Antibody Fv variants against an RNA-binding S4 domain-containing protein

The target is an RNA-binding S4 domain-containing protein from Alphaproteobacteria: MDRQRLDKWLWHARVVKTRTDAAALVAKGRVRINGARQTSPGHAVKAGEVLTITLDSRVRILKITGFAERRGDSAAARAIYVDLQPAPE

The starting Fv, numbered sequentially along each chain: VH: QVQLVQSGAEVKKPGSSVKVSCKASGGTFSDKYVHWVRQAPGQGLEWMGGILPKYGTTDYNQRFKGRVTITADESTSTAYMELSSLRSEDTAVYYCAREPKGNSDYKLLYYWGQGTLVTVSS VL: DIVMTQTPLSLSVTPGQPASISCRSSQSLKNKKGVEYLHWYLQKPGQSPQLLIYFVNIFQSGVPDRFSGSGSGTDFTLKISRVEAEDVGVYYCMQALQYPYTFGQGTKLEIK

All structures and binding outcomes here are computed predictions, and none has been measured in an assay.

Problem: Would the light-chain N57W variant be preferred over the starting design for engaging the target?

Solution: No, the starting design is predicted to bind better and remains the working design. In CDR-L2, Asn57 hydrogen-bonds to and rests against target Asn34. Tryptophan loses that bond while spreading across target Asn34, Gly35 and Val50. Light-chain Ile58 also loses contact with target Val50, and the salt bridge from light-chain Asp65 to target Arg32 breaks, suggesting that the large ring crowds its neighbours.

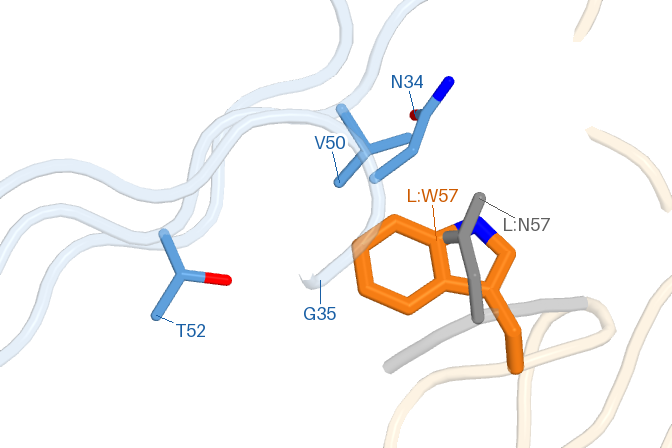
Light-chain N57W, with the old side chain in gray, the new one in orange, and target Asn34, Gly35, Val50 and Thr52 in blue. Here and below, any dashes link polar atoms that lie close in one sampled model; the text counts only contacts that most of the models share.

Problem: What is the binding outcome of heavy-chain G102P?

Solution: A large predicted reduction. Gly102 in CDR-H3 only grazes target Gln85, Pro86 and Ala87, yet with proline the antibody cannot be placed reliably on the target. The loop may need the backbone freedom or the small size of glycine, and proline offers neither.

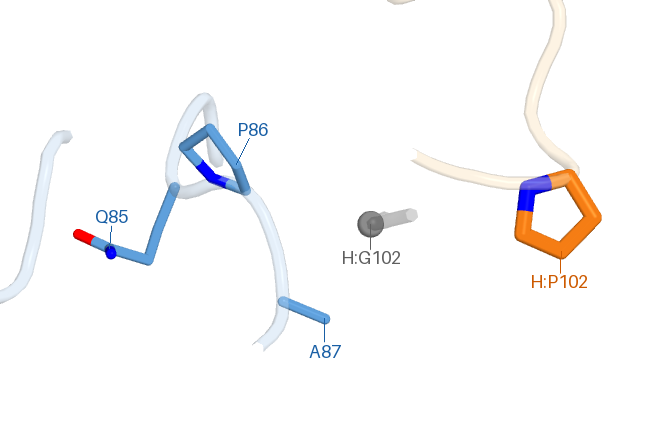
Heavy-chain G102P laid onto the earlier design's pose, with target Gln85, Pro86 and Ala87.

Problem: Suppose light-chain V35W were present. Would the antibody become a poorer binder?

Solution: Yes, it is predicted to be a far poorer one. Val35 in CDR-L1 sits against target Lys63 and Val82, whereas the tryptophan variant yields no dependable complex. The likely reason is that an indole ring needs more room than this site provides.

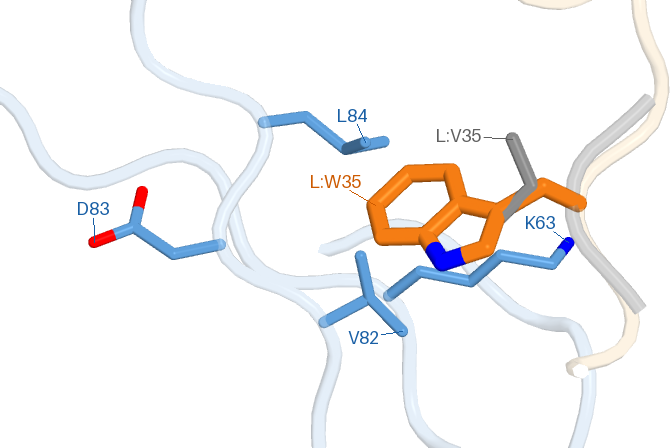
Light-chain V35W laid onto the earlier design's pose, with target Lys63, Val82, Asp83 and Leu84.

Problem: Does light-chain F59Q raise, lower or preserve binding to the target?

Solution: It raises predicted binding, and F59Q enters the working design. Phe59 in CDR-L2 merely brushes target Gly35, and glutamine makes no lasting contact, so the contacts do not explain the gain. A polar side chain may simply suit this edge of the interface better than a largely unused aromatic ring.

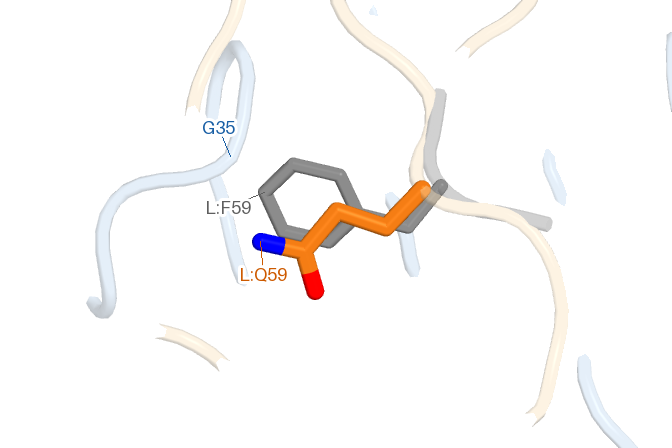
Light-chain F59Q with target Gly35.

Problem: Would the light-chain N57V variant be preferred over the working design?

Solution: Yes, it is predicted to bind better, and N57V is carried forward. At this stage Asn57 lies against target Asn34. Valine keeps that contact and also reaches target Val50, with no losses elsewhere. A compact nonpolar side chain seems able to meet this hydrophobic surface without disturbing the residues around it.

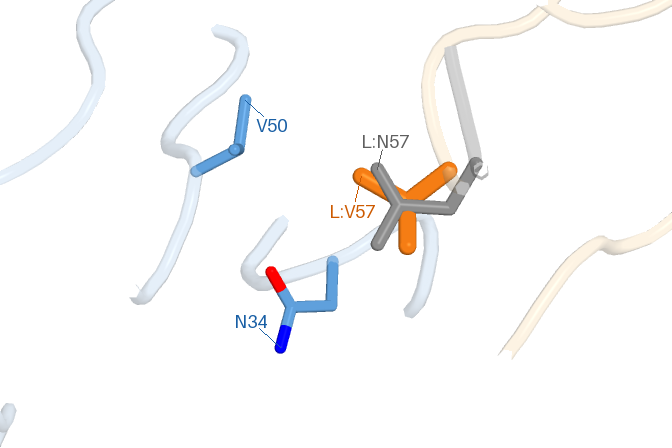
Light-chain N57V with target Asn34 and Val50.

Problem: What does heavy-chain G102Y do to binding?

Solution: It brings a predicted reduction. Gly102 lightly touches target Gln85 and Ala87, while tyrosine finds no stable partner. Neighbouring heavy-chain Lys101 loses its backbone-to-backbone hydrogen bond with target Ala87 and its contact with target Glu89, and the backbone bond between heavy-chain Thr28 and that glutamate also goes. As with proline, replacing glycine appears to upset how CDR-H3 lies along the target.

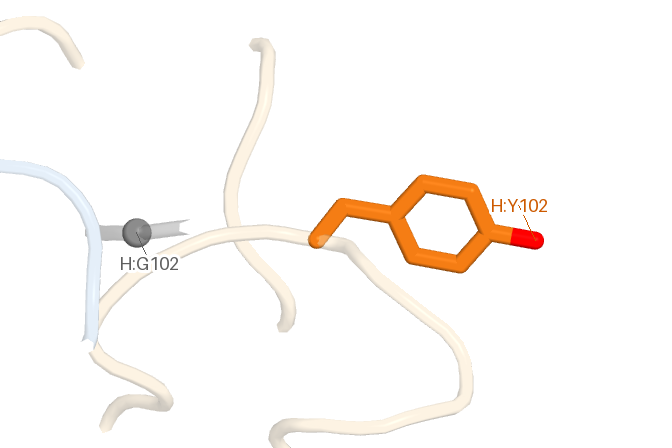
Heavy-chain G102Y, with the old binder laid onto the new pose and no target residue close enough to draw.

Problem: Suppose the antibody carried light-chain V35E. Would it bind more poorly?

Solution: No, it is expected to bind about as well as before, and Val35 stays. Valine's packing against target Lys63 and Val82 gives way to a glancing contact with the lysine, and no salt bridge forms. Other contacts shift both ways: light-chain Gly34 loses its backbone hydrogen bond to target Lys63, for example, while heavy-chain Asn103 gains a bond to the backbone of target Asp83. Taken with the tryptophan result, this suggests that bulk matters more here than polarity.

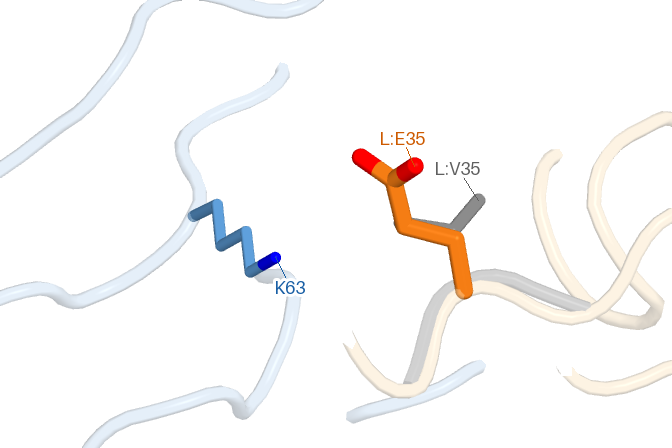
Light-chain V35E with target Lys63, the old binder laid onto the new pose.

Problem: Is binding raised, lowered or preserved by light-chain N31D?

Solution: It is preserved in the prediction, and the working design is unchanged. Neither asparagine nor aspartate at this CDR-L1 position keeps in contact with the target, so the added negative charge presumably has little to act on.

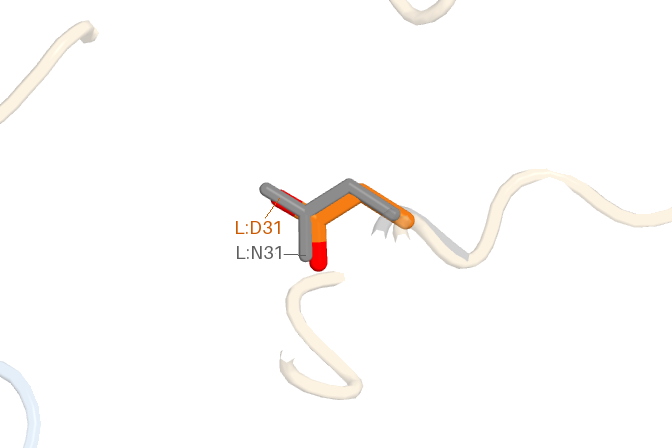
Light-chain N31D, with no target residue close enough to draw.

Problem: Would the heavy-chain N103S variant engage the target better than the working design?

Solution: No, neither is predicted to bind better, so Asn103 remains. This CDR-H3 asparagine skims target Asp83 and Gln85, and serine skims only the aspartate. Shortening a polar side chain so loosely engaged appears to cost little.

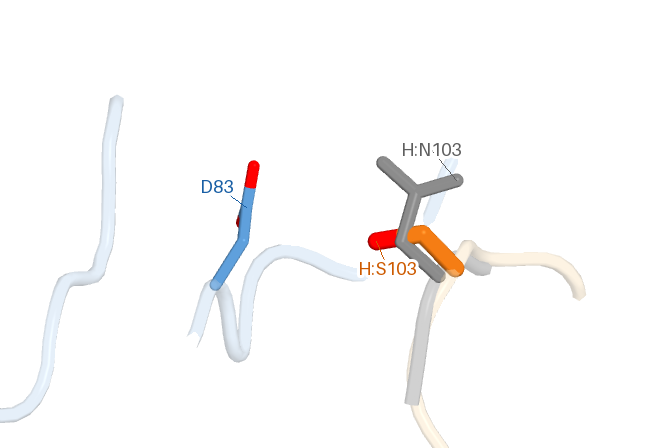
Heavy-chain N103S with target Asp83.

Problem: What is the binding outcome of heavy-chain Y110N?

Solution: A reduction in computed binding. Tyr110 in CDR-H3 lies against target Pro86, and asparagine makes no sustained contact. Nearby, the backbone hydrogen bond to target Glu89 passes from heavy-chain Thr28 to heavy-chain Lys101. Aromatic faces pair well with proline rings, and losing that pairing probably accounts for the decline.

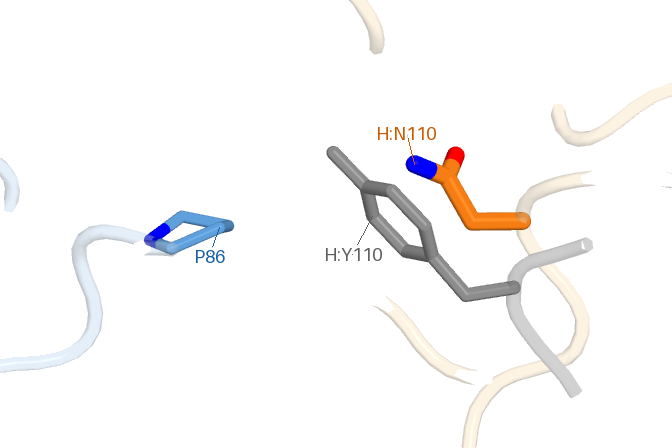
Heavy-chain Y110N with target Pro86.

Problem: Suppose heavy-chain Y106L were present. Would the antibody become a poorer binder?

Solution: No, it is predicted to be a better one, and Y106L joins the working design. Tyr106 in CDR-H3 rests on target Leu84 and Pro86 and hydrogen-bonds to the target backbone at Leu84 and Gln85. Leucine gives up those bonds but keeps the nonpolar packing. Heavy-chain Asn103 now presses against and hydrogen-bonds to target Asp83, while heavy-chain Ser104 bonds to that residue's backbone. The smaller side chain may let the loop settle closer to the target.

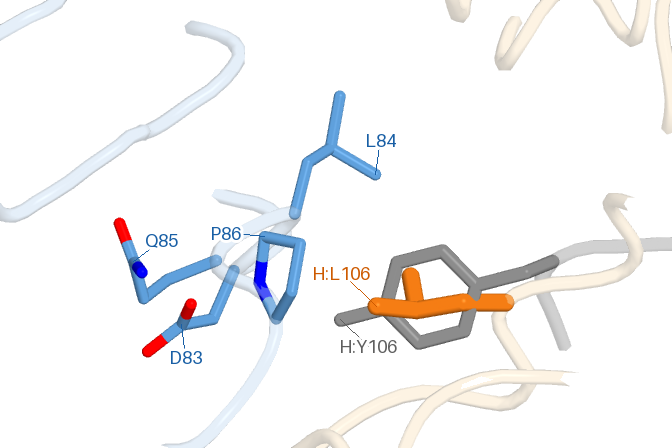
Heavy-chain Y106L with target Asp83, Leu84, Gln85 and Pro86.

Problem: Does light-chain I58F raise, lower or preserve binding?

Solution: It greatly lowers predicted binding. Ile58 in CDR-L2 fits against a hydrophobic patch formed by target Val50, Ile61 and Leu84. Phenylalanine no longer meets the leucine. Light-chain Val57 also parts from target Asn34 and Val50, and light-chain Asp65 loses its salt bridge with target Arg32. Despite some new packing elsewhere, the rigid ring seems to push this part of the light chain out of place.

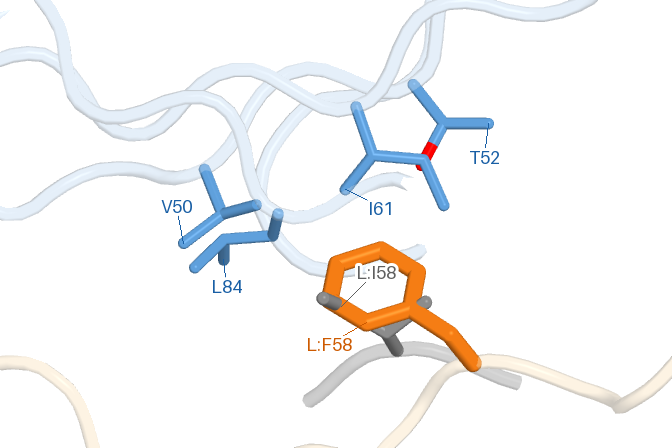
Light-chain I58F with target Val50, Thr52, Ile61 and Leu84.

Problem: Would the heavy-chain T28H variant be preferred over the working design?

Solution: No, their predicted binding is about equal, and Thr28 is retained. Both residues at this CDR-H1 position make a backbone hydrogen bond to target Glu89, which may be why the side chain matters little. Histidine also leans on the glutamate, to no evident benefit.

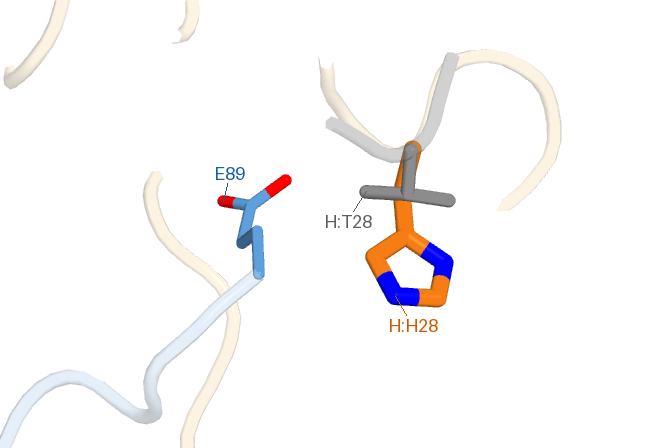
Heavy-chain T28H with target Glu89.

Problem: What happens to binding with light-chain V57H?

Solution: It is predicted to fall. Val57 touches both target Asn34 and Val50, whereas histidine keeps only the asparagine. Larger and more polar, it appears a poorer match for this nonpolar surface, and like tryptophan it suggests that rings fit badly here.

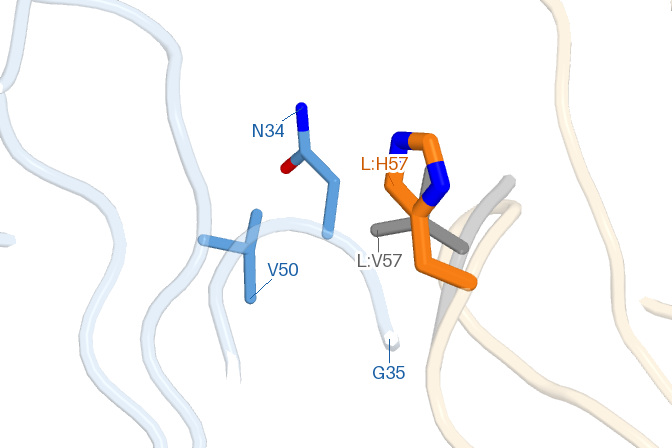
Light-chain V57H with target Asn34, Gly35 and Val50.

Problem: Suppose heavy-chain N103P were introduced. Would binding suffer?

Solution: No, modelled binding is about as good as before, and the working design keeps Asn103. Proline cannot make the asparagine's hydrogen bond to target Asp83 but still sits against that residue, and heavy-chain Pro100 gains contact with target Pro86. Either the bond contributes little or the new packing offsets its loss.

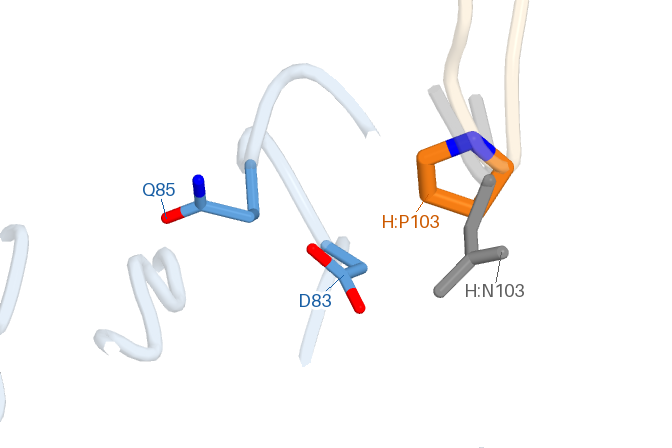
Heavy-chain N103P with target Asp83 and Gln85.

Problem: Is binding raised, lowered or preserved by light-chain I58L?

Solution: Predicted binding is lowered. Leucine meets target Val50, Ile61 and Leu84 just as isoleucine does, and heavy-chain Tyr111 even gains a hydrogen bond to target Glu89, so the contacts do not account for the drop. The patch may favor the shape of isoleucine, which branches nearer the backbone.

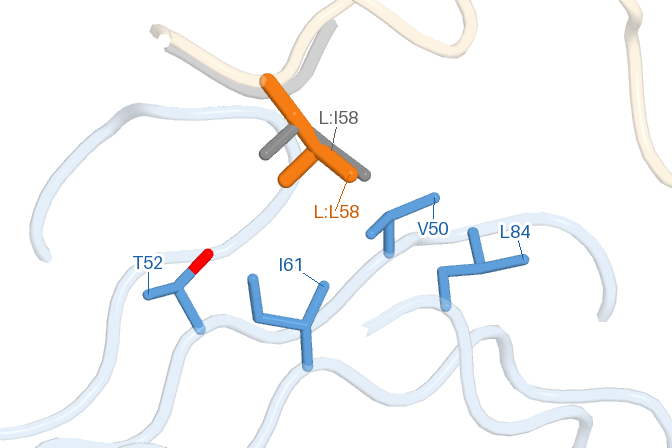
Light-chain I58L with target Val50, Thr52, Ile61 and Leu84.

Problem: With heavy-chain Leu106 now in place, would heavy-chain N103S be preferred over the working design?

Solution: No, again neither is predicted to bind better, and the mutation is left out. This time Asn103 has a hydrogen bond and close packing with target Asp83 to lose, and serine retains only a faint touch. This suggests that the asparagine's contacts are not the main reason Y106L helps.

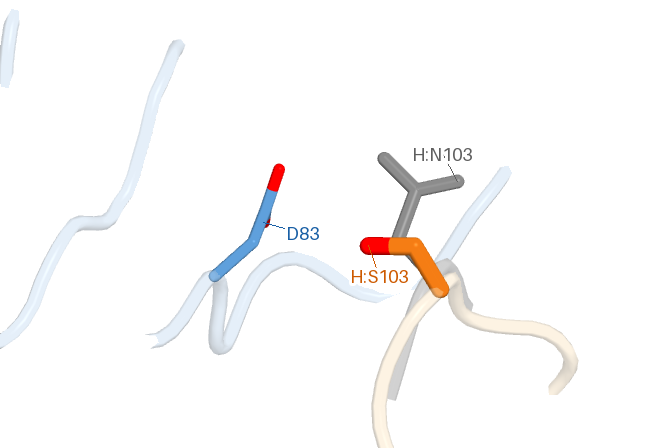
Heavy-chain N103S beside target Asp83.

Problem: What is the binding outcome of light-chain Q59N?

Solution: No meaningful shift is predicted, and Gln59 stays. Neither amide holds a contact with the target, which fits the idea that polarity matters more than length at this position.

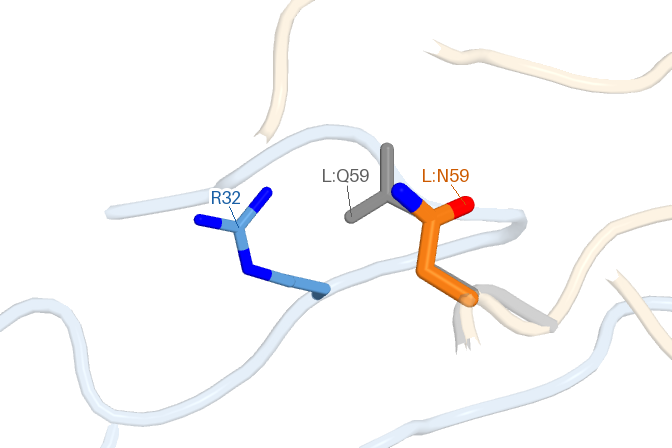
Light-chain Q59N with target Arg32.

The best design overall combines heavy-chain Y106L with light-chain N57V+F59Q. Its interface is modelled with confidence, and it is predicted to bind far better than the starting design.

Its sequence is: VH: QVQLVQSGAEVKKPGSSVKVSCKASGGTFSDKYVHWVRQAPGQGLEWMGGILPKYGTTDYNQRFKGRVTITADESTSTAYMELSSLRSEDTAVYYCAREPKGNSDLKLLYYWGQGTLVTVSS VL: DIVMTQTPLSLSVTPGQPASISCRSSQSLKNKKGVEYLHWYLQKPGQSPQLLIYFVVIQQSGVPDRFSGSGSGTDFTLKISRVEAEDVGVYYCMQALQYPYTFGQGTKLEIK

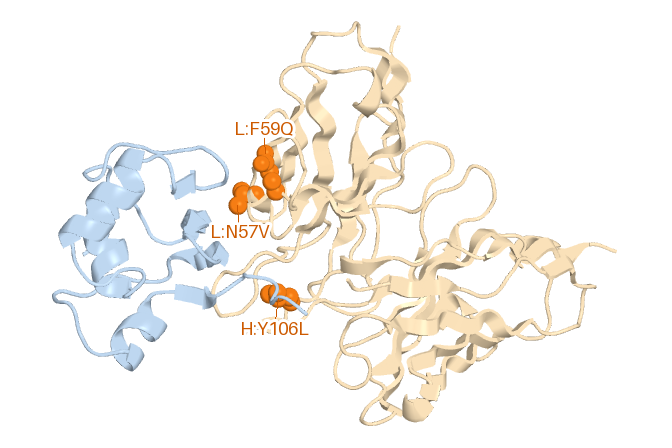
The whole final complex, with the target in pale blue, the antibody in pale orange and the side chains that differ from the start as orange spheres.

The predictions favor a binder that covers the target's nonpolar residues with closely fitting side chains. Light-chain position 58 does best with isoleucine against target Val50, Ile61 and Leu84, helped by a compact valine at light-chain 57. Target Leu84 and Pro86 are better served by leucine than tyrosine at heavy-chain 106, while the proline favors the aromatic ring of heavy-chain Tyr110. Light-chain Tyr54 and Phe55 complete this cover, and a polar amide is preferred at light-chain 59, just outside it.

Around that core, the modelled interface has salt bridges from heavy-chain Arg98 to target Glu89 and from light-chain Asp65 to target Arg32. Hydrogen bonds involving the backbone link heavy-chain Lys101 to target Ala87, heavy-chain Ser104 to target Asp83, and light-chain Gly34 to target Lys63. No variant tests these antibody residues directly. Heavy-chain 28 and 103 and light-chain 31 tolerate the mutations tried.

The predictions disfavor rings at light-chain 57, tryptophan at light-chain 35, and phenylalanine or even leucine at light-chain 58. They also argue against removing the ring of heavy-chain Tyr110 or replacing heavy-chain Gly102, which matters even though it scarcely meets the target.